Interviewer: What surface does this nanobody cover on its target, a phage tail assembly protein from Acetobacteraceae? These are the sequences.

Target: MSNVNDDPGIPEEVIEAMRPLRLRFQPIPYNGQSYDSMVLREPTGDELLKAGELKNPFEQTFALIAAVTGLPAIVVRKLPQRVIERVGEYFAPFTPPSPENAGAA

Starting nanobody: EVQLVESGGGLVQPGGSLRLSCAASGGTSSSYYVGWFRQAPGKEREFVAAIRRDEGITAYADSVKGRFTISADNSKNTAYLQMNSLKPEDTAVYYCAKPGLVFHWDWGQGTLVTVSS

Folding the sequences together gives this model.
Amino acid sequence: MSNVNDDPGIPEEVIEAMRPLRLRFQPIPYNGQSYDSMVLREPTGDELLKAGELKNPFEQTFALIAAVTGLPAIVVRKLPQRVIERVGEYFAPFTPPSPENAGAA
Amino acid sequence: EVQLVESGGGLVQPGGSLRLSCAASGGTSSSYYVGWFRQAPGKEREFVAAIRRDEGITAYADSVKGRFTISADNSKNTAYLQMNSLKPEDTAVYYCAKPGLVFHWDWGQGTLVTVSS
Repeated sequence: MSNVNDDPGIPEEVIEAMRPLRLRFQPIPYNGQSYDSMVLREPTGDELLKAGELKNPFEQTFALIAAVTGLPAIVVRKLPQRVIERVGEYFAPFTPPSPENAGAA
Repeated sequence: EVQLVESGGGLVQPGGSLRLSCAASGGTSSSYYVGWFRQAPGKEREFVAAIRRDEGITAYADSVKGRFTISADNSKNTAYLQMNSLKPEDTAVYYCAKPGLVFHWDWGQGTLVTVSS
């Protein structure tokens, strides 16, 4: 307990993580199990970096879902489009548009 | 496939008001997150305002705070940007956008707002 960082005179701010979001979907069978929900959470900087290194937009989305939820890759690739769209909305604060993604028109 | 169509742009005098609309069609989900951006001639596209309805959160660029208000009507799948106290520097093509795939957004074709006397 001799850490200078415990000095009560140093201002402190609590930064709360974004709320988790549970999404439910039609069951997807895989490897003897059936998956019908997943929980999204705020991604880490590393998870965002690794997903962003992929070139295909679907692969970027699948990678981030798999990293955040722990779902098997095959299950993630079978998620309904409606679920994928909601995922994009949840992650939007962390994945802002870039000039390449904004379109030239 | 989601299509976004902006409307409500036009010519207005400084100090005037305009209300922009962004109607979405297609797609399979309700629009919980919608943003407005603008691009003035010779400048990069810049953020204006966004609404995240599932959390009741709005955000605004500093240059428009207190003058612009973003809202949405889920029953019409439409977002609005009420622009008051308009200034010449607000002159731009205004685009609405919503998130699609991660790192990618769907964009409208834009509506021109010109503020001049």

Designer: It covers a group of helices and an adjoining loop. CDR1 and CDR2 meet a charged helical stretch around the target's R86 and E89, while CDR3 reaches from the helices bearing A51 and T61 to the loop at T95. Numbering is sequential along each chain, not by an antibody scheme. Every structure and outcome here is computed, not measured.

Interviewer: Each variant is built on the incumbent, the best design so far. The binder's L101, in CDR3, rests against the target's P57, F58 and T61. Should L101I be avoided?

Designer: Yes, predicted binding drops sharply, and no reliable pose emerges. Isoleucine is just as hydrophobic but branches nearer the backbone, so this patch probably needs leucine's shape and reach.

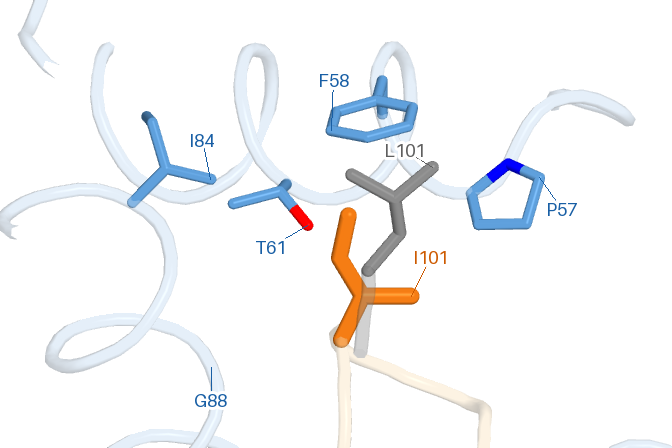
L101I beside the target's P57, F58 and T61, with the old side chain gray, the new one orange and target residues blue. Throughout, dashed lines are the polar contacts of just the one model drawn; only those that persist from model to model count as bonds in the text.

Interviewer: In CDR1, Y32 lies against the target's R86 and E89, with a backbone hydrogen bond to E89. Does Y32P weaken or strengthen the grip?

Designer: It greatly weakens the predicted grip, leaving the pose uncertain. Proline lacks both the aromatic ring and a backbone NH, and may also bend the loop.

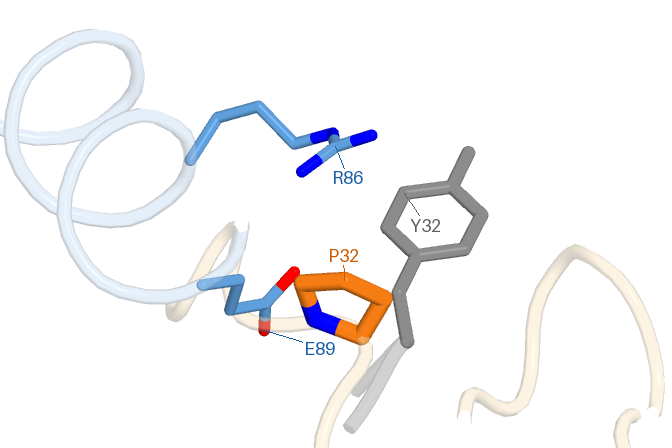
Y32P, overlaid on the earlier pose, near the target's R86 and E89.

Interviewer: F103, in CDR3, nestles among the target's A51, G52, Q60 and T95, with a backbone hydrogen bond to its N101. Is binding preserved in the F103I variant?

Designer: No, it's predicted to be much reduced, with no dependable placement. A smaller, branched side chain probably cannot fill the space that the flat ring occupies.

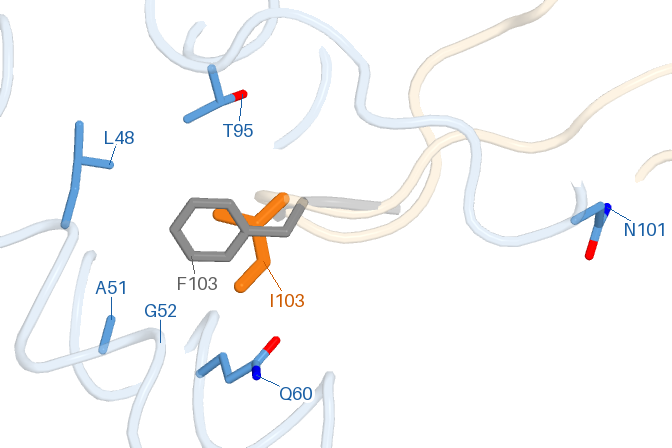
F103I among the target's A51, G52, Q60 and T95.

Interviewer: At that same ring, does F103L help or hurt?

Designer: It hurts badly in the prediction, and the pose is again unresolved. Moving the branch outward rescues nothing, suggesting that hydrophobicity alone is insufficient here.

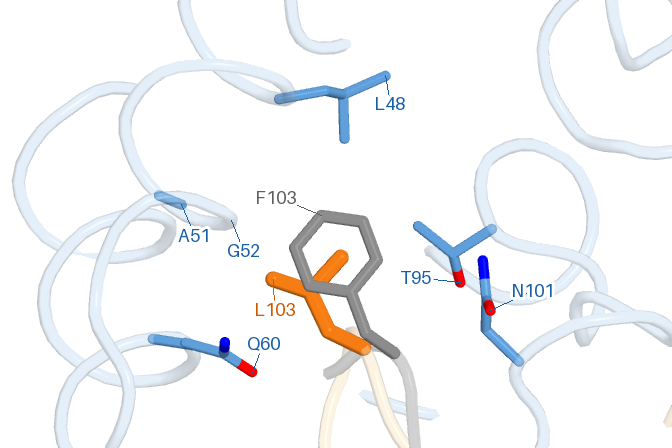
F103L among the target's A51, G52, Q60 and T95.

Interviewer: Assume Y32E replaces the tyrosine lying on the target's R86 and E89. Is binding predicted to drop?

Designer: Yes, plainly, and no trustworthy pose remains. Glutamate could in principle pair with R86, but it also sits near the acidic E89. As with proline, losing the ring is a likely cost.

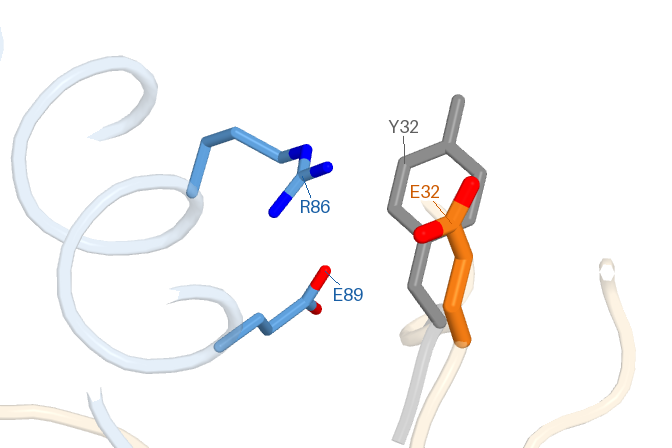
Y32E near the target's R86 and E89.

Interviewer: S29, in CDR1, hydrogen-bonds to the target's E85, and K98, in CDR3, forms a salt bridge with E89. Should S29A/K98P be avoided?

Designer: Yes, predicted binding falls steeply, without a settled pose. The pair removes a hydroxyl and a positive charge facing acidic residues, and proline constrains the base of CDR3. Neither edit can be blamed separately.

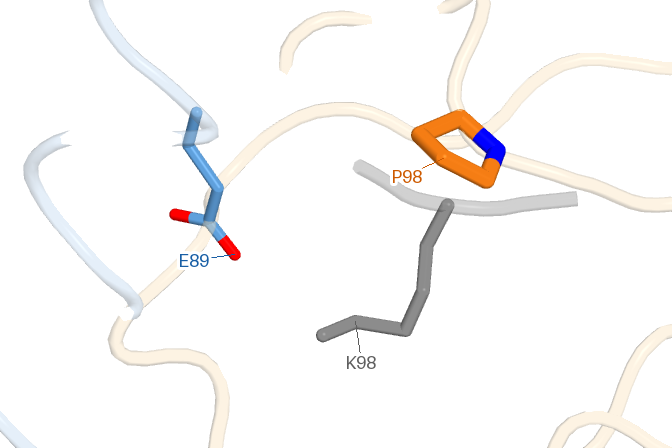
K98P, overlaid on the earlier pose, near the target's E89.

Interviewer: Back to F103, between the target's A51, G52, Q60 and T95. Does F103W weaken or strengthen the grip?

Designer: It greatly strengthens the predicted grip, and this variant becomes the incumbent. Tryptophan keeps those neighbors, reaches the target's L48, and makes a backbone-to-backbone hydrogen bond with T95 in place of the bond to N101. The binder's W105 gains contact with P96, though its H104 loses a hydrogen bond to N101. The larger ring probably fills the hollow beside the small A51 and G52 more completely.

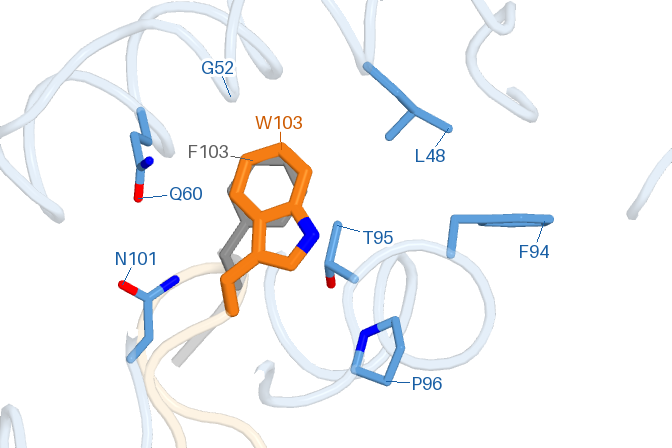
F103W among the target's L48, G52, Q60, T95 and P96.

Interviewer: So W103 is carried forward. G100, in CDR3, only grazes the target's I84 and G88. Is binding preserved with G100D?

Designer: No, it's predicted to be reduced. Aspartate merely brushes I84 and E85, while the binder's H104 loses a hydrogen bond to Q60 and its W105 loses contact with P96. Replacing flexible glycine may nudge the loop without adding a useful contact.

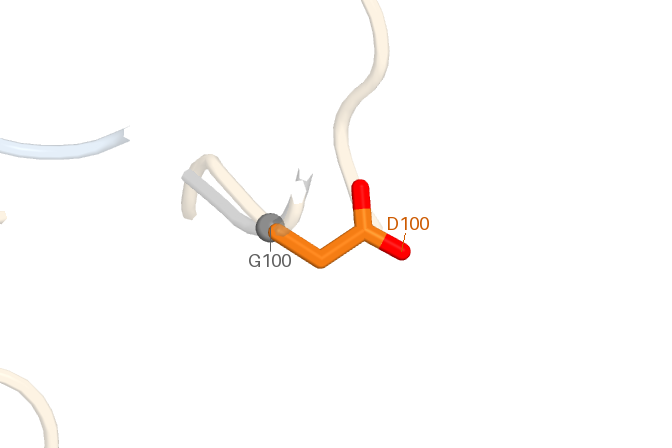
G100D, with no target residue close enough to be drawn.

Interviewer: W105, in CDR3, lies against the target's A92, P96 and P97 and hydrogen-bonds to the T95 backbone. Does W105Y help or hurt?

Designer: It hurts predicted binding. Tyrosine retains only P97. The binder's framework F37 also loses contact with P97, and its H104 loses the bond to Q60. Tryptophan's broad face and ring NH seem better suited to a proline-rich loop with exposed backbone.

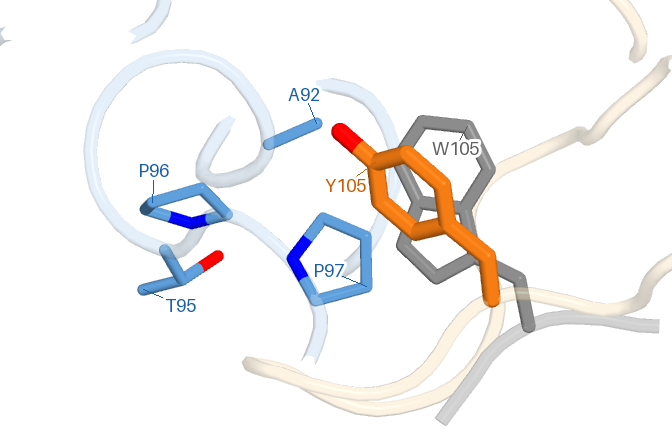
W105Y beside the target's A92, T95, P96 and P97.

Interviewer: Assume Y32N/W105Y, changing that tryptophan along with the tyrosine that contacts and hydrogen-bonds to the target's E89. Is binding predicted to drop?

Designer: Yes, and the pose shifts. N32 keeps only the backbone bond to E89. Y105 touches the target's G9 and P97 and bonds to the I10 backbone. The binder's Y33 leaves A92, its F37 leaves P97, and its D54 loses a salt bridge with R86. The new contacts apparently don't repay those losses. W105Y is unfavorable alone, so the share of Y32N is unclear.

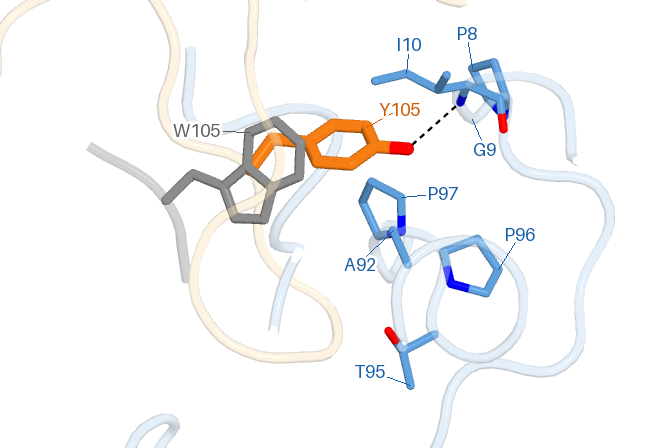
W105Y in the Y32N/W105Y variant, near the target's G9, I10 and P97.

Interviewer: Y33, in CDR1, rests on the target's E89 and A92, and R52, in CDR2, hydrogen-bonds to the backbone of E89 and Y90. Should Y33D/R52D be avoided?

Designer: Yes, predicted binding drops heavily, and no convincing pose is found. Two new negative charges near E89 may be repelled, and a ring and a hydrogen-bond donor disappear together.

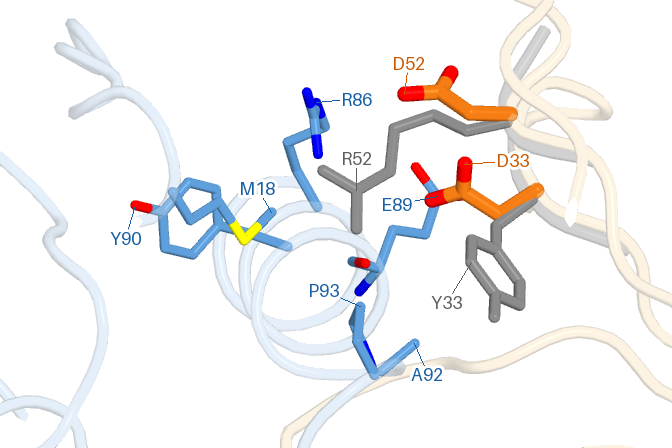
Y33D/R52D, overlaid on the earlier pose, near the target's E89, Y90 and A92.

Interviewer: V102, in CDR3, sits against the target's Q60, T61, F91 and T95, with a backbone hydrogen bond to T61. Does V102M weaken or strengthen the grip?

Designer: It weakens the predicted grip considerably, and the placement becomes unreliable. Compact valine is closely surrounded, so the longer methionine probably doesn't fit.

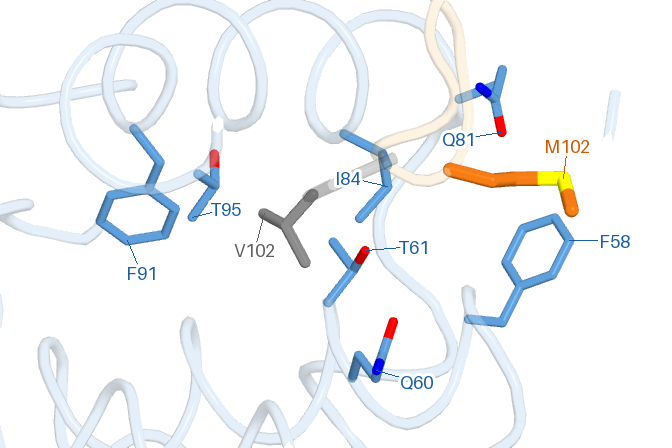
V102M, overlaid on the earlier pose, among the target's Q60, T61, F91 and T95.

Interviewer: Y33 contacts the target's E89 and A92, and W103 fills the hollow by L48, A51 and G52. Is binding preserved in Y33F/W103D?

Designer: No, it's predicted to be far weaker, with no clear pose. A small, charged residue in that hollow is the likelier cause, given the other edits there, but the loss of tyrosine's hydroxyl isn't tested separately.

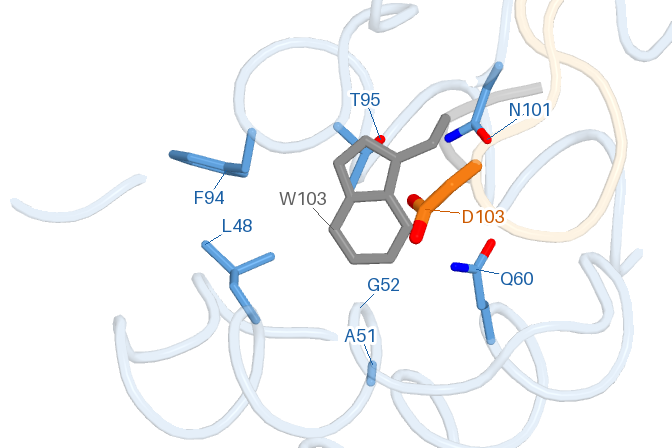
W103D, overlaid on the earlier pose, among the target's L48, A51, G52 and T95.

Interviewer: S31, in CDR1, makes only glancing contact with the target's E89. Does S31Y help or hurt?

Designer: Neither: predicted binding is about level, and the incumbent stays. Tyrosine also just skims E89, so this position probably lies at the rim, where extra bulk finds little to hold.

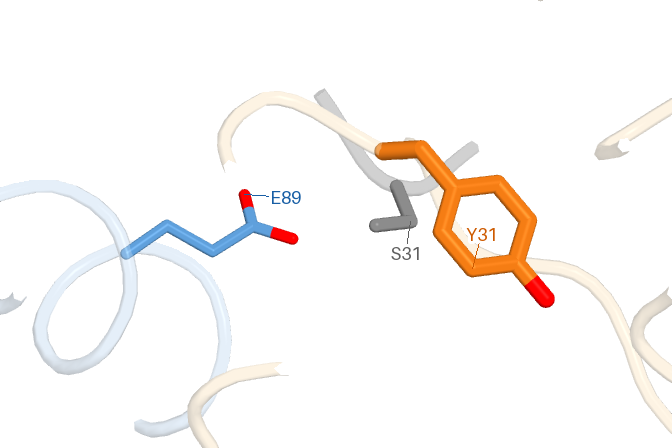
S31Y near the target's E89.

Interviewer: In CDR1, T28 now only brushes the target's E85, while Y32 lies on E89. Assume T28L/Y32R. Is binding predicted to drop?

Designer: Yes, by a lot. L28 makes no lasting contact. R32 keeps the backbone bond to E89 but brings positive charge close to the target's R86. The binder's D54 loses its salt bridge with R86, and its W105 loses the T95 bond and P96 contact. Repulsion and the missing ring are plausible causes, though neither edit is isolated.

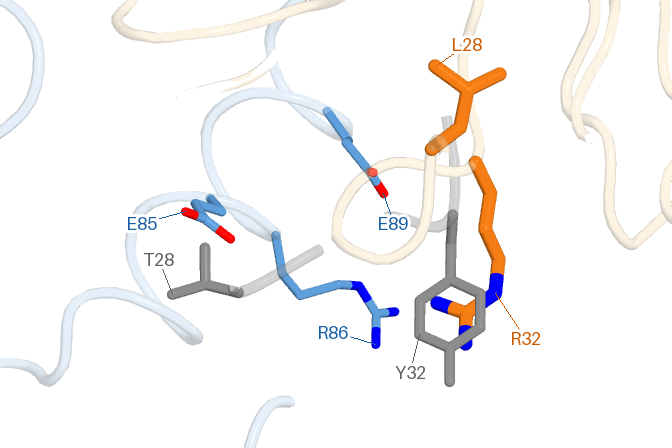
T28L/Y32R near the target's E85, R86 and E89.

Interviewer: Should Y32R/W103L, replacing the rings on the target's E89 and in the hollow by L48, be avoided?

Designer: Yes, predicted binding plunges, leaving no credible pose. Both positions lose an aromatic face. Leucine already fares poorly at 103 by itself, so this says little about arginine.

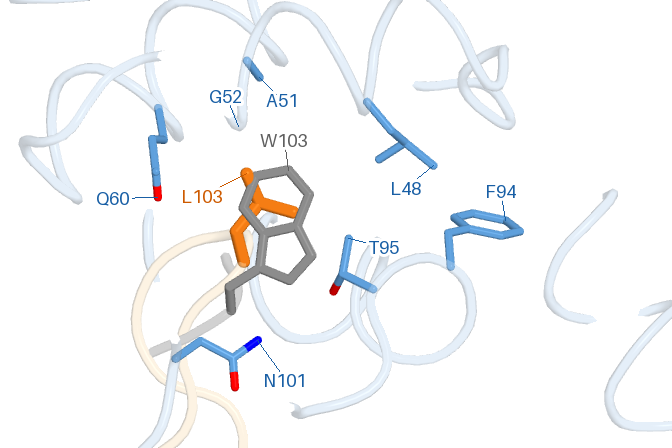
W103L among the target's L48, A51, G52 and T95.

Interviewer: S31 skims the target's E89, and W105 covers A92, P96 and P97. Does S31G/W105L weaken or strengthen the grip?

Designer: It markedly weakens the predicted grip, and the pose is undetermined. Leucine has neither tryptophan's breadth nor its NH for bonding to T95. That is the likelier explanation, although glycine could also loosen CDR1.

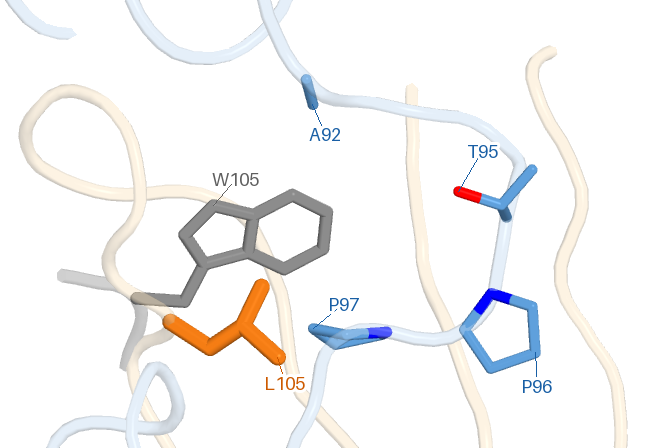
W105L beside the target's A92, T95, P96 and P97.

Interviewer: Is binding preserved in S31T/L101A, which changes that rim serine and the leucine on the target's P57, F58 and T61?

Designer: No, it's predicted to be greatly reduced, with no firm placement. Alanine probably falls short of the patch, consistent with a need for leucine's reach, but threonine's share is unknown.

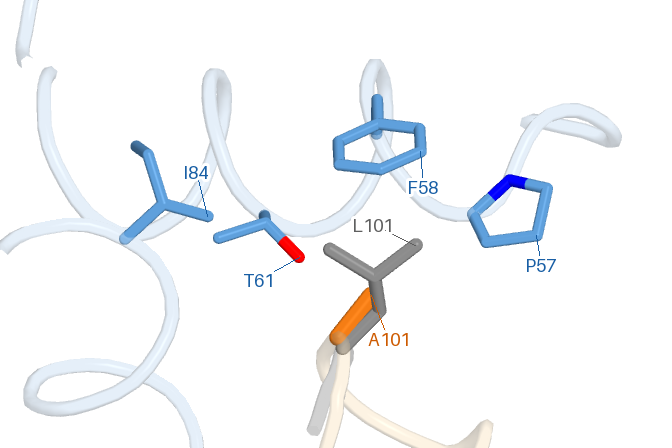
L101A beside the target's P57, F58 and T61.

Interviewer: R52 hydrogen-bonds to the target's backbone at E89 and Y90, and G100 grazes I84 and G88. Does R52N/G100D help or hurt?

Designer: It helps predicted binding, and this variant becomes the incumbent. N52 only lightly touches the target's M18 and P93, and D100 brushes I84 and E85. The binder's E55 gains contact with M18 and its framework W107 with A104, while H104 loses its bond to Q60 and W105 leaves A92.

G100D alone is unfavorable, so R52N makes the difference in this background, though it is never tried alone. The contacts don't fully explain why. Removing a long, positive side chain from near the target's R86 may let CDR2 settle.

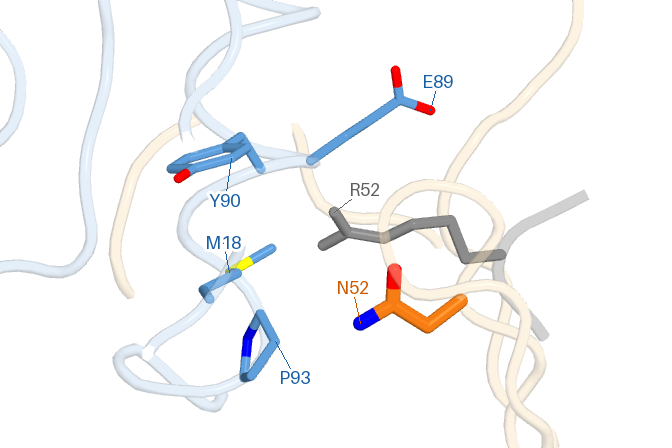
R52N near the target's M18, E89, Y90 and P93.

Interviewer: Which design is best overall?

Designer: The one carrying R52N/G100D/F103W. It is predicted to bind far better than the start, with a confidently modelled interface.

Final nanobody: EVQLVESGGGLVQPGGSLRLSCAASGGTSSSYYVGWFRQAPGKEREFVAAINRDEGITAYADSVKGRFTISADNSKNTAYLQMNSLKPEDTAVYYCAKPDLVWHWDWGQGTLVTVSS

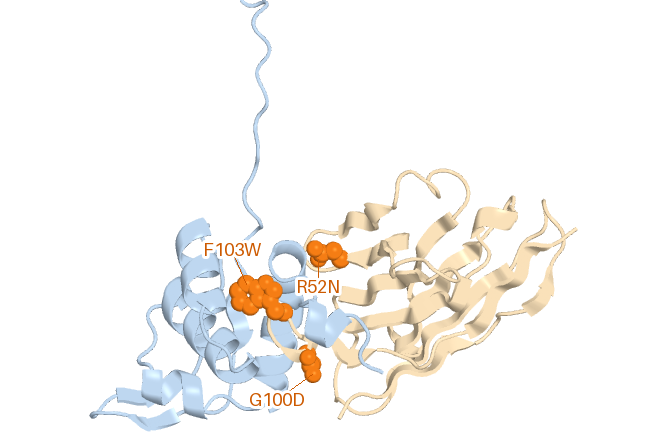
The final complex, with the target pale blue, the binder pale orange and side chains that differ from the start as orange spheres.

Interviewer: What does this target want from a binder?

Designer: The predictions favor a closely fitted hydrophobic CDR3. That means leucine at 101 against the target's P57 and F58, compact valine at 102 by T61 and F91, and tryptophan at 103 reaching L48. Another tryptophan at 105 covers P96 and P97 and bonds to the T95 backbone.

On the charged helix, they favor tyrosine at 32. The best design also keeps the binder's Y33 against A92 and P93 and its salt bridges from K98 to E89 and D54 to R86, though none of these is tested alone. Asparagine at 52 and aspartate at 100 are favored as a pair, and position 31 tolerates tyrosine without gain.

The predictions argue against smaller or nonaromatic side chains at 103 and 105, a longer one at 102, a reshaped one at 101, and giving up the ring at 32. More tentatively, avoid placing like charges beside the target's R86 or E89.